A tyrosine, with a flat ring to lean on and a hydroxyl to hydrogen-bond with, sits amid the helices of our target, a DUF438 domain-containing protein from Archaea. Facing it is a helical minibinder of 64 residues.

Target: MEEVKQIQNIIDELNQRPIKEYKKMKIEEISRELRDVMEFEQKSFQKIEELEKKGINPDLTKYAKIVCKNTTEREIAEIQEVYLTKIDKEYLNSK

Starting binder: MKRKKIKFSKKQRKRLKMIAEGLKLLAEKEGADKEELKSNLIEGYEYLKNVEFEEEYLKIFFEN

Modelled complex:
Amino acid sequence: MEEVKQIQNIIDELNQRPIKEYKKMKIEEISRELRDVMEFEQKSFQKIEELEKKGINPDLTKYAKIVCKNTTEREIAEIQEVYLTKIDKEYLNSK
Amino acid sequence: MKRKKIKFSKKQRKRLKMIAEGLKLLAEKEGADKEELKSNLIEGYEYLKNVEFEEEYLKIFFEN
Repeated sequence: MEEVKQIQNIIDELNQRPIKEYKKMKIEEISRELRDVMEFEQKSFQKIEELEKKGINPDLTKYAKIVCKNTTEREIAEIQEVYLTKIDKEYLNSK
Repeated sequence: MKRKKIKFSKKQRKRLKMIAEGLKLLAEKEGADKEELKSNLIEGYEYLKNVEFEEEYLKIFFEN
């Protein structure tokens, strides 16, 4: 079914996201990466929900949602840690 | 997924003030748009905690 293939493609795309060196980025780049990951998650999750409403395999759509959430939460948490670390260093240097 | 609004404790509000000050200084040092940085940081935090901050607490970030 075409809908099953579309969900499998979303899962593959999520699993193939590159690892980036956020610690080497300037604050604007880090901020933009954070926005990009959040937007990617939103779009991917919305696509999965649209396909779910068409009545495809509920175990597959459930799995896809878990992969989407886990992958993007991991990326966002990593970006936020770097973001806050840079912020904290600047705050402490000002004291 | 539906997000719930939360209130911050006194410790959390103090932490937010420190984050807001450090972000302001870093933005000034690098010549970045402070408001966009604050917005993205807050949204990322709301995403990870699956919450929505009340306007009262957001003002800590945007008062400067």

Every structure and binding effect here is a computed prediction, not a measurement. Each step mutates the best binder so far, the parent, and is compared with it.

## Step 1: Positions 25 and 41

Problem: Binder L25 grazes target E90 and S94, while L41 rests on target Y83 and hydrogen-bonds through its backbone to Q80. Do L25->K and L41->I give the target a stronger partner?

Solution: No, a weaker one is predicted, so the parent stays. K25 meets target S94 and I41 adds L84, but binder L37 loses target E28 and binder Y47 loses its hydrogen bond to target E41. Those indirect losses may outweigh the gains.

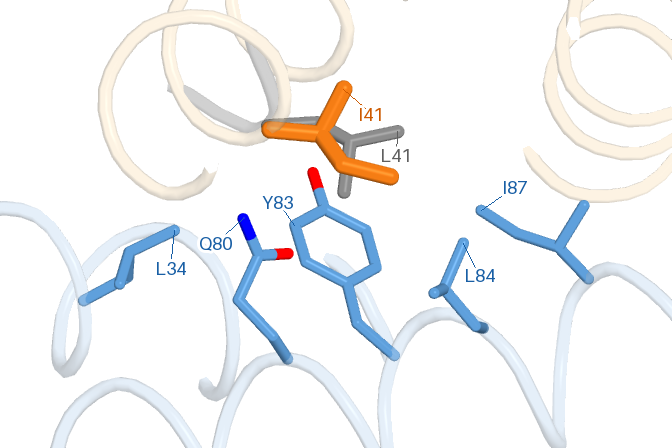
L41->I near target Q80, Y83 and L84, with the old side chain gray, the new one orange and target residues blue. These views use one predicted model apiece and draw its polar contacts as dashes; the text goes by what most predictions agree on, which may be fewer bonds.

## Step 2: Positions 15, 26, 29 and 36

Problem: Binder R15 and K29 form salt bridges with target D88 and E90. L26 lies against target I27, K86, I87 and E90, and E36 brushes S31. Are R15->K, L26->R, K29->F and E36->A expected to increase affinity?

Solution: No, a large decrease is expected, and the model cannot place the variant reliably. Phenylalanine cannot form a salt bridge, and arginine brings charge into a largely greasy patch. Either could contribute.

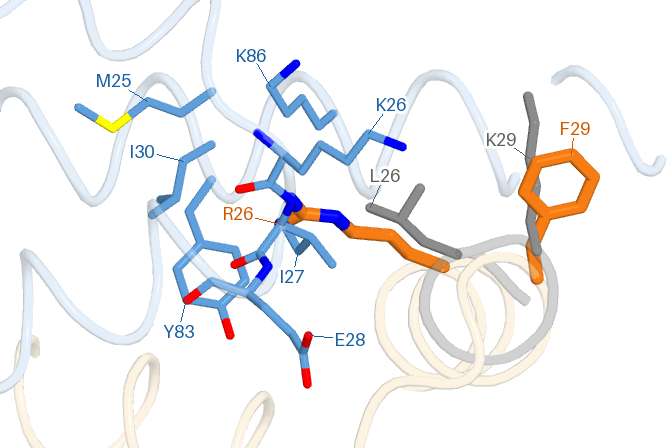
L26->R and K29->F overlaid on the parent's pose, near target K26, I27 and K86.

## Step 3: Position 47

Problem: Binder Y47 hydrogen-bonds to target E41 and T72 and leans on E41 and I76. After Y47->F, how well does it bind?

Solution: Better, by prediction, and this becomes the parent. F47 gives up the hydrogen bonds and settles against target M38, E41, E73 and I76. Perhaps the hydroxyl is an awkward fit: hydrogen bonds at an interface must repay the cost of shedding water.

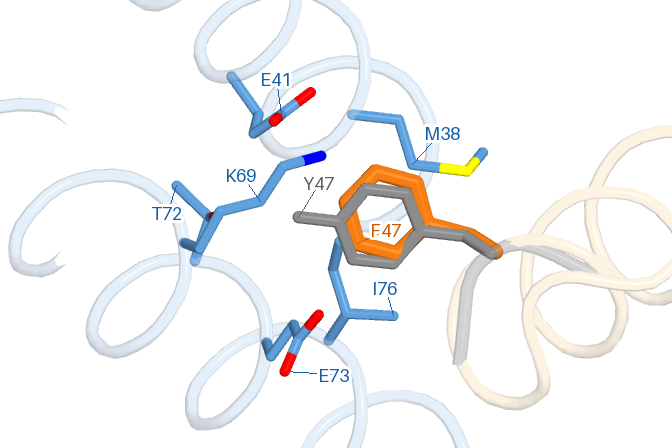
Y47->F among target M38, E41, T72, E73 and I76.

## Step 4: Positions 21 and 39

Problem: Binder E21 rests on target Y91, and S39 just reaches target R35. Should E21->K and S39->T be a priority for making?

Solution: Not particularly; predicted binding is about the same, and the parent stays. K21 still rests on Y91, while T39 has no lasting contact. The ring probably meets the side chain's carbon stem, which glutamate and lysine both supply.

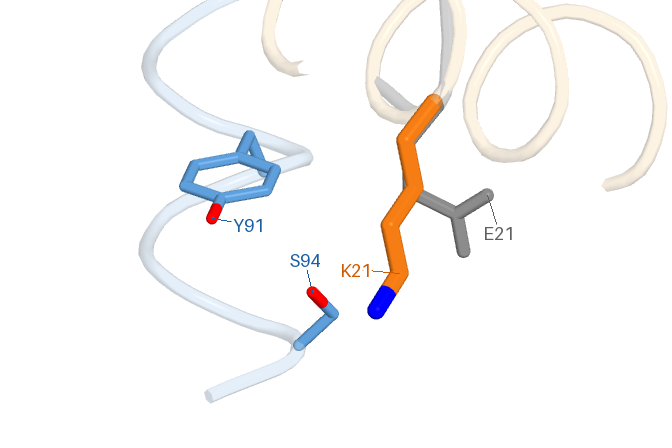
E21->K beside target Y91 and S94.

## Step 5: Position 47 again

Problem: Binder F47 spans target M38, E41, E73 and I76. Does F47->N make a stronger partner?

Solution: No, an equivalent one is predicted, so F47 stays. N47 keeps only M38, and binder L48 loses target Q80. The contacts do not explain the tie, but it suggests that a ring is optional here.

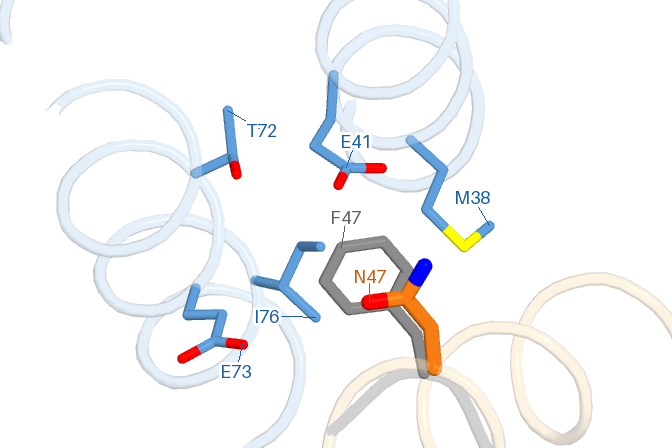
F47->N near target M38, E41 and I76.

## Step 6: Positions 19, 25, 29 and 37

Problem: Binder I19 touches target L84 and I87, L25 skims E90 and S94, and K29 pairs with E90. Binder L37 contacts target I27, with a backbone hydrogen bond to Y83. Should we expect higher affinity from I19->V, L25->V, K29->H and L37->A?

Solution: No, a steep drop is expected, with no dependable docking position. Three hydrophobic side chains shrink and a reliable positive charge goes, so the damage may be cumulative.

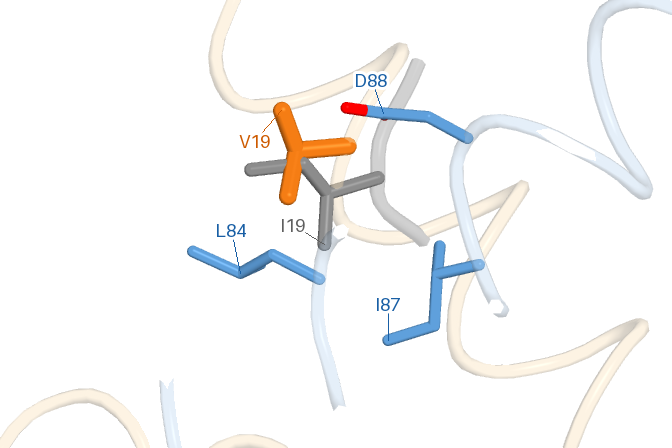
I19->V overlaid on the parent's pose, near target L84, I87 and D88.

## Step 7: Positions 15 and 29

Problem: Binder R15 and K29 pair with target D88 and E90. How well does it bind after R15->Y and K29->N?

Solution: Far less well, the model predicts, and its placement is uncertain. Both replacements are neutral, which suggests that at least one of these salt bridges helps anchor the first helix.

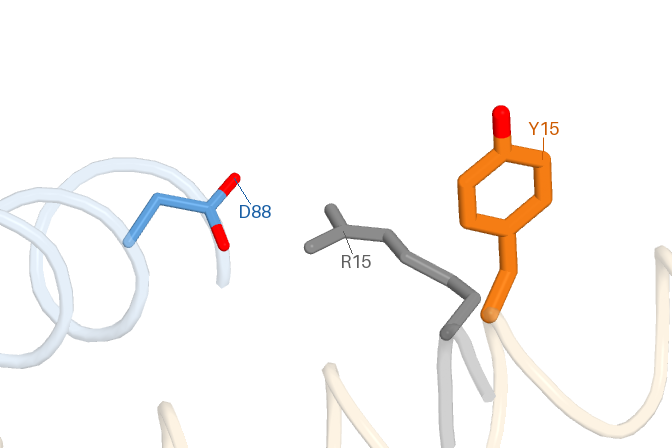
R15->Y overlaid on the parent's pose, beside target D88.

## Step 8: Positions 15 and 21

Problem: Binder R15 bridges to target D88, and E21 lies on target Y91. Do R15->N and E21->W deserve priority?

Solution: No; predicted binding falls sharply. The binder shifts, and neither new residue holds a contact. Its E43, F47 and L48 also lose target M38, E73 and Q80, respectively. The missing charge, the bulky tryptophan or both could be responsible.

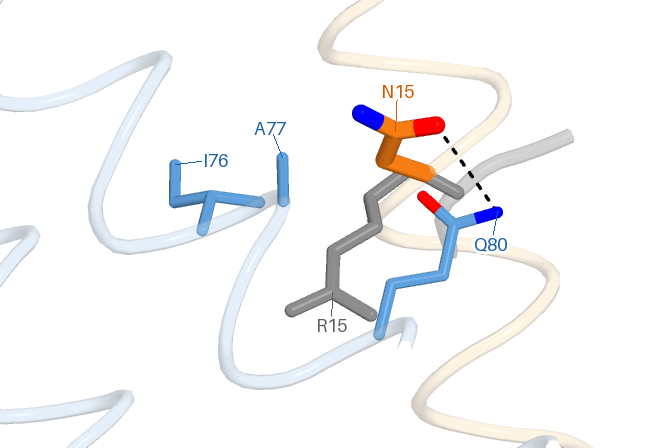
R15->N, with the parent overlaid on the variant's pose and target I76, A77 and Q80 drawn.

## Step 9: Positions 45, 47, 54 and 57

Problem: Binder Y45 grazes target Q80, and F47 covers target M38, E41, E73 and I76. Binder E54 and Y57 make no consistent contact. Do Y45->F, F47->K, E54->D and Y57->D give a stronger partner?

Solution: Yes, a stronger one is predicted, and all four carry forward. F45 sits against target Q80 and L84, while K47 keeps M38 and forms a salt bridge with E41. Both aspartates stay off the interface. The added packing and the charge pair are plausible contributors, but neither is tested alone.

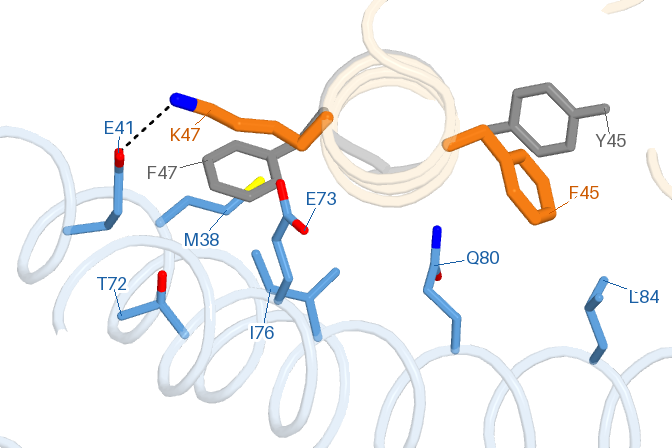
F47->K and Y45->F with target M38, E41, Q80 and L84.

## Step 10: Positions 26 and 47

Problem: Binder L26 contacts target I27, K86, I87 and E90, while K47 touches M38 and pairs with E41. Are L26->I and K47->F expected to raise affinity?

Solution: Yes, an increase is expected, giving a new parent. I26 keeps its neighbors except I87, and binder L25 now presses on target E90. F47 trades the salt bridge for packing across target M38, E41, E73 and I76. Since phenylalanine earlier only tied with asparagine, the gain may owe something to I26, though the two mutations cannot be separated.

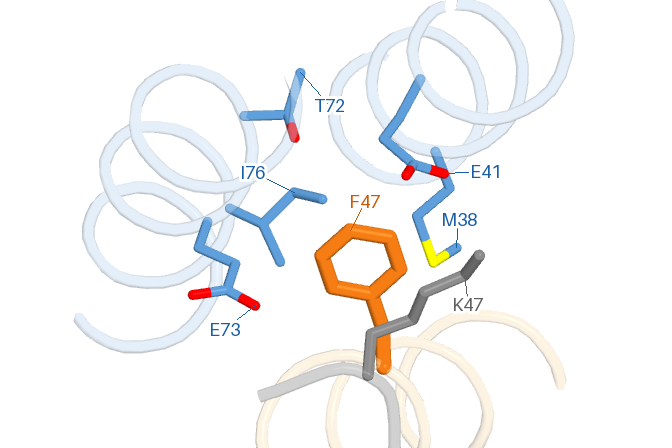
K47->F among target M38, E41, E73 and I76.

## Step 11: Positions 37 and 44

Problem: Binder L37 nestles against target I27 and E28, its backbone bonded to Y83. Binder G44 lightly touches target L34, M38, I76 and Q80. How does binding fare after L37->Y and G44->Q?

Solution: It is predicted to be much worse, and no convincing complex emerges. Both mutations add bulk. A glycine close to so many target residues may mark a spot with little room for a side chain.

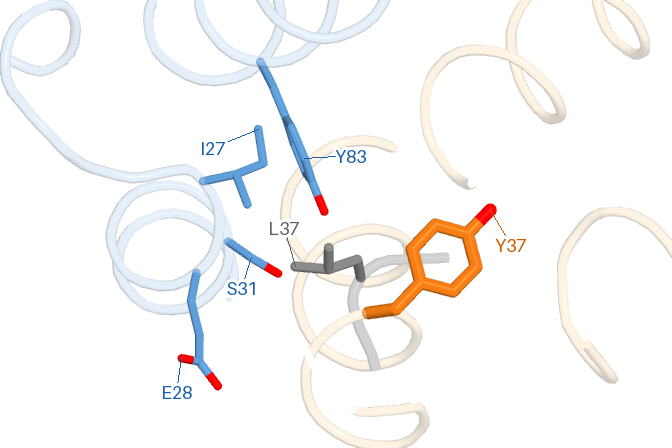
L37->Y overlaid on the parent's pose, near target I27, E28, S31 and Y83.

## Step 12: Positions 15, 22, 33 and 47

Problem: Binder R15 pairs with target D88, G22 skims I87, E90 and Y91, D33 brushes E28, and F47 covers the patch around M38 and I76. Should we prioritize R15->N, G22->P, D33->Y and F47->I?

Solution: No; predicted binding drops heavily, and the binder has no trustworthy placement. Proline tends to break helices, making P22 a suspect alongside the loss of R15's charge.

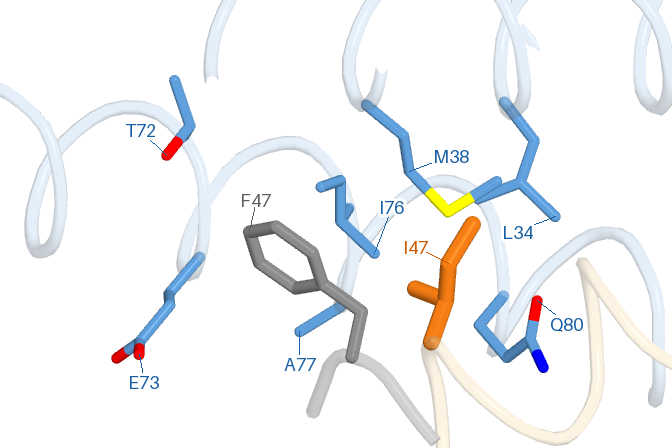
F47->I overlaid on the parent's pose, near target M38, E73 and I76.

## Step 13: Positions 19, 22, 23 and 44

Problem: Binder I19 and L23 rest on target L84 and I87, respectively. G22 lies close to target I87, E90 and Y91, and G44 to L34, M38, I76 and Q80. Do I19->T, G22->S, L23->K and G44->L make a stronger partner?

Solution: No, a much weaker one is predicted, without a reliable pose. Polar groups replace hydrophobic contacts and both glycines gain side chains, so poor chemistry and crowding may combine.

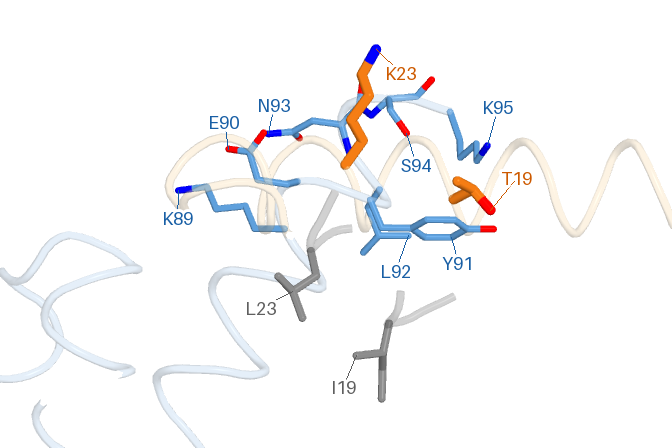
I19->T and L23->K overlaid on the parent's pose, with target K89 through K95 drawn.

## Step 14: Position 37

Problem: Binder L37 sits against target I27 and E28, with its backbone bonded to Y83. Is L37->F expected to increase affinity?

Solution: No, a large decrease is expected from this mutation alone. The binder moves and F37 keeps no stable contact. Binder R15, I19 and E21 lose target D88, L84 and Y91, respectively. Phenylalanine is hydrophobic too, so shape is the likely trouble. The variants carrying alanine or tyrosine here are also consistent with a site fitted to leucine.

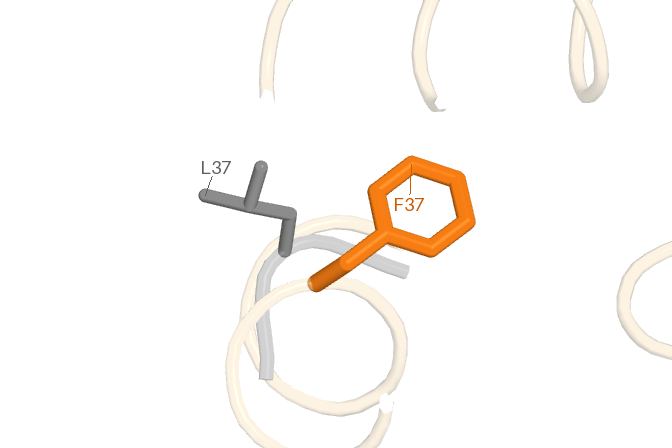
L37->F, with the parent overlaid on the variant's pose and no target residue near enough to draw.

## Step 15: Position 25

Problem: Binder L25 leans on target E90. After L25->M, how well does it bind?

Solution: About as well as before, by prediction, so leucine stays. M25 contacts target S94 instead. This position seems to lie at the rim, where one modest contact can replace another.

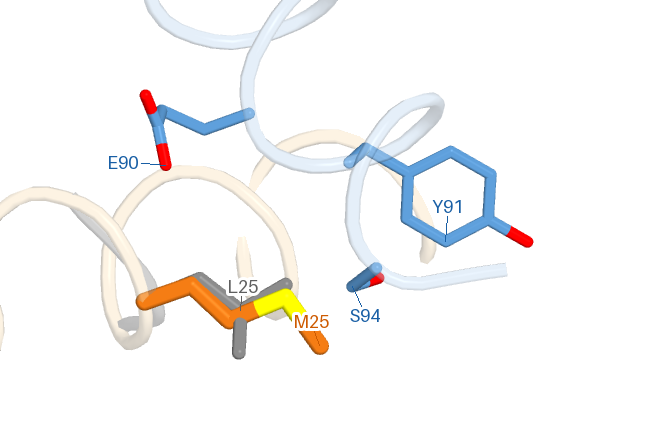
L25->M near target E90, Y91 and S94.

## Step 16: Positions 30 and 48

Problem: Binder E30 lies along target K26 and I27 and hydrogen-bonds to the I27 backbone. Binder L48 touches target I76, A77 and Q80. Are E30->D and L48->F worth prioritizing?

Solution: No; predicted binding falls. D30 only grazes I27, and F48 retains just A77. Binder I26 regains target I87, but binder F47 loses target E73. Aspartate is probably too short for the hydrogen bond, and the ring may fit less snugly than leucine.

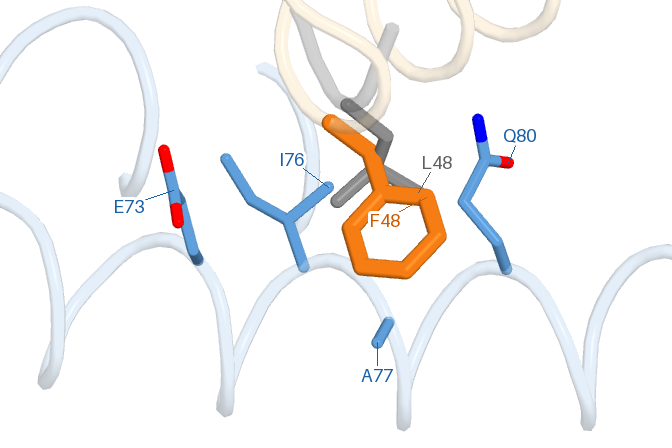
L48->F beside target E73, I76, A77 and Q80.

## Step 17: Positions 15, 25, 36 and 41

Problem: Binder R15 pairs with target D88, L25 touches E90, and E36 sits near the like-charged E28. Binder L41 rests on target Y83 and I87, its backbone bonded to Q80. Do R15->L, L25->F, E36->L and L41->A give a stronger partner?

Solution: No, a far weaker one is predicted, and the model settles on no credible pose. Any relief from charge repulsion is presumably outweighed by losing the salt bridge, the central leucine's packing or both.

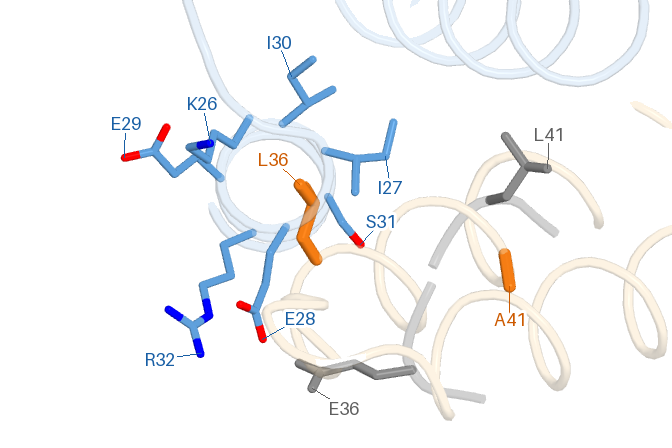
L41->A and E36->L overlaid on the parent's pose, with target I27, E28 and S31 among the residues drawn.

## Step 18: Positions 23 and 45

Problem: Binder L23 touches target I87, and F45 lies on target Q80 and L84. Should affinity rise with L23->F and F45->L?

Solution: No real change is expected, and the parent stays. F23 adds target Y83, while L45 only brushes Q80 and L84. Binder A32 and L37 pick up target I27 and S31, respectively. The gains and losses may simply cancel.

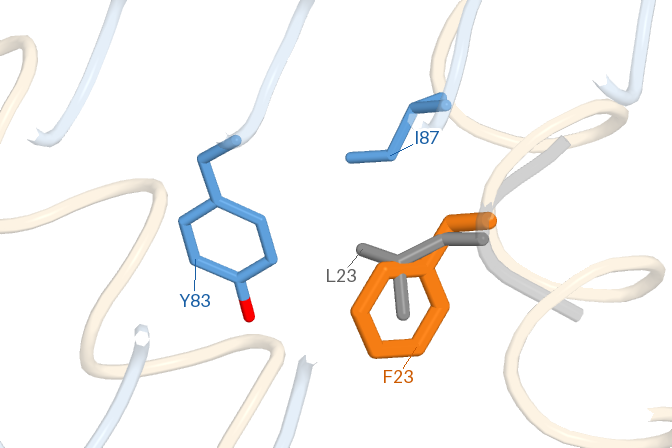
L23->F against target Y83 and I87.

## What the target wants

The best design comes from step 10 and is predicted to bind far better than the start. It carries L26->I, Y45->F, Y47->F, E54->D and Y57->D.

Final binder: MKRKKIKFSKKQRKRLKMIAEGLKLIAEKEGADKEELKSNLIEGFEFLKNVEFDEEDLKIFFEN

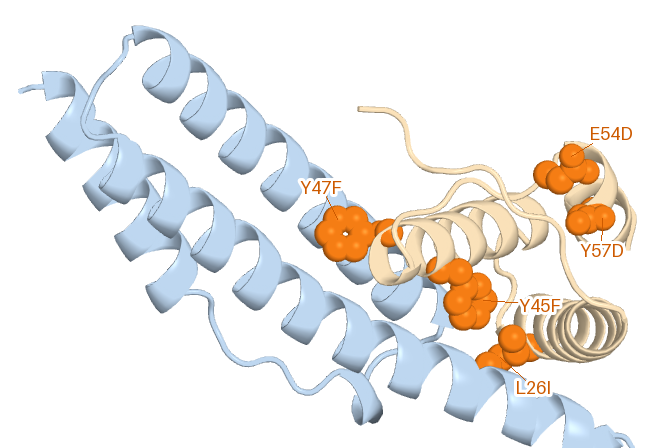
The final complex, with the target pale blue, the binder pale orange and side chains that differ from the start as orange spheres.

The predictions favor a hydrophobic center, with binder I19, L23, I26, L37 and L41 covering target I27, Y83, L84 and I87. Leucine at 37 has the clearest support, since phenylalanine there is enough to dislodge the modelled binder. Further along the second helix, the favored design uses F45 against target Q80 and L84, and L48 against I76, A77 and Q80. Binder position 47 is more forgiving: phenylalanine is preferred to tyrosine, but asparagine does about as well. Binder positions 21 and 25 also appear to allow some variety.

Around that center, the predictions favor keeping binder R15 and K29 opposite target D88 and E90, and a full-length E30 reaching the backbone of target I27. Binder M18 on target Y91, and N40 and E43 at target R35, persist throughout the parents but are never mutated.

The things to avoid are a ring at binder position 37 and, more tentatively, losing the first helix's salt bridges, putting polar residues in the hydrophobic center or replacing G22 and G44. Those last changes are only tried alongside others, so their individual costs remain uncertain.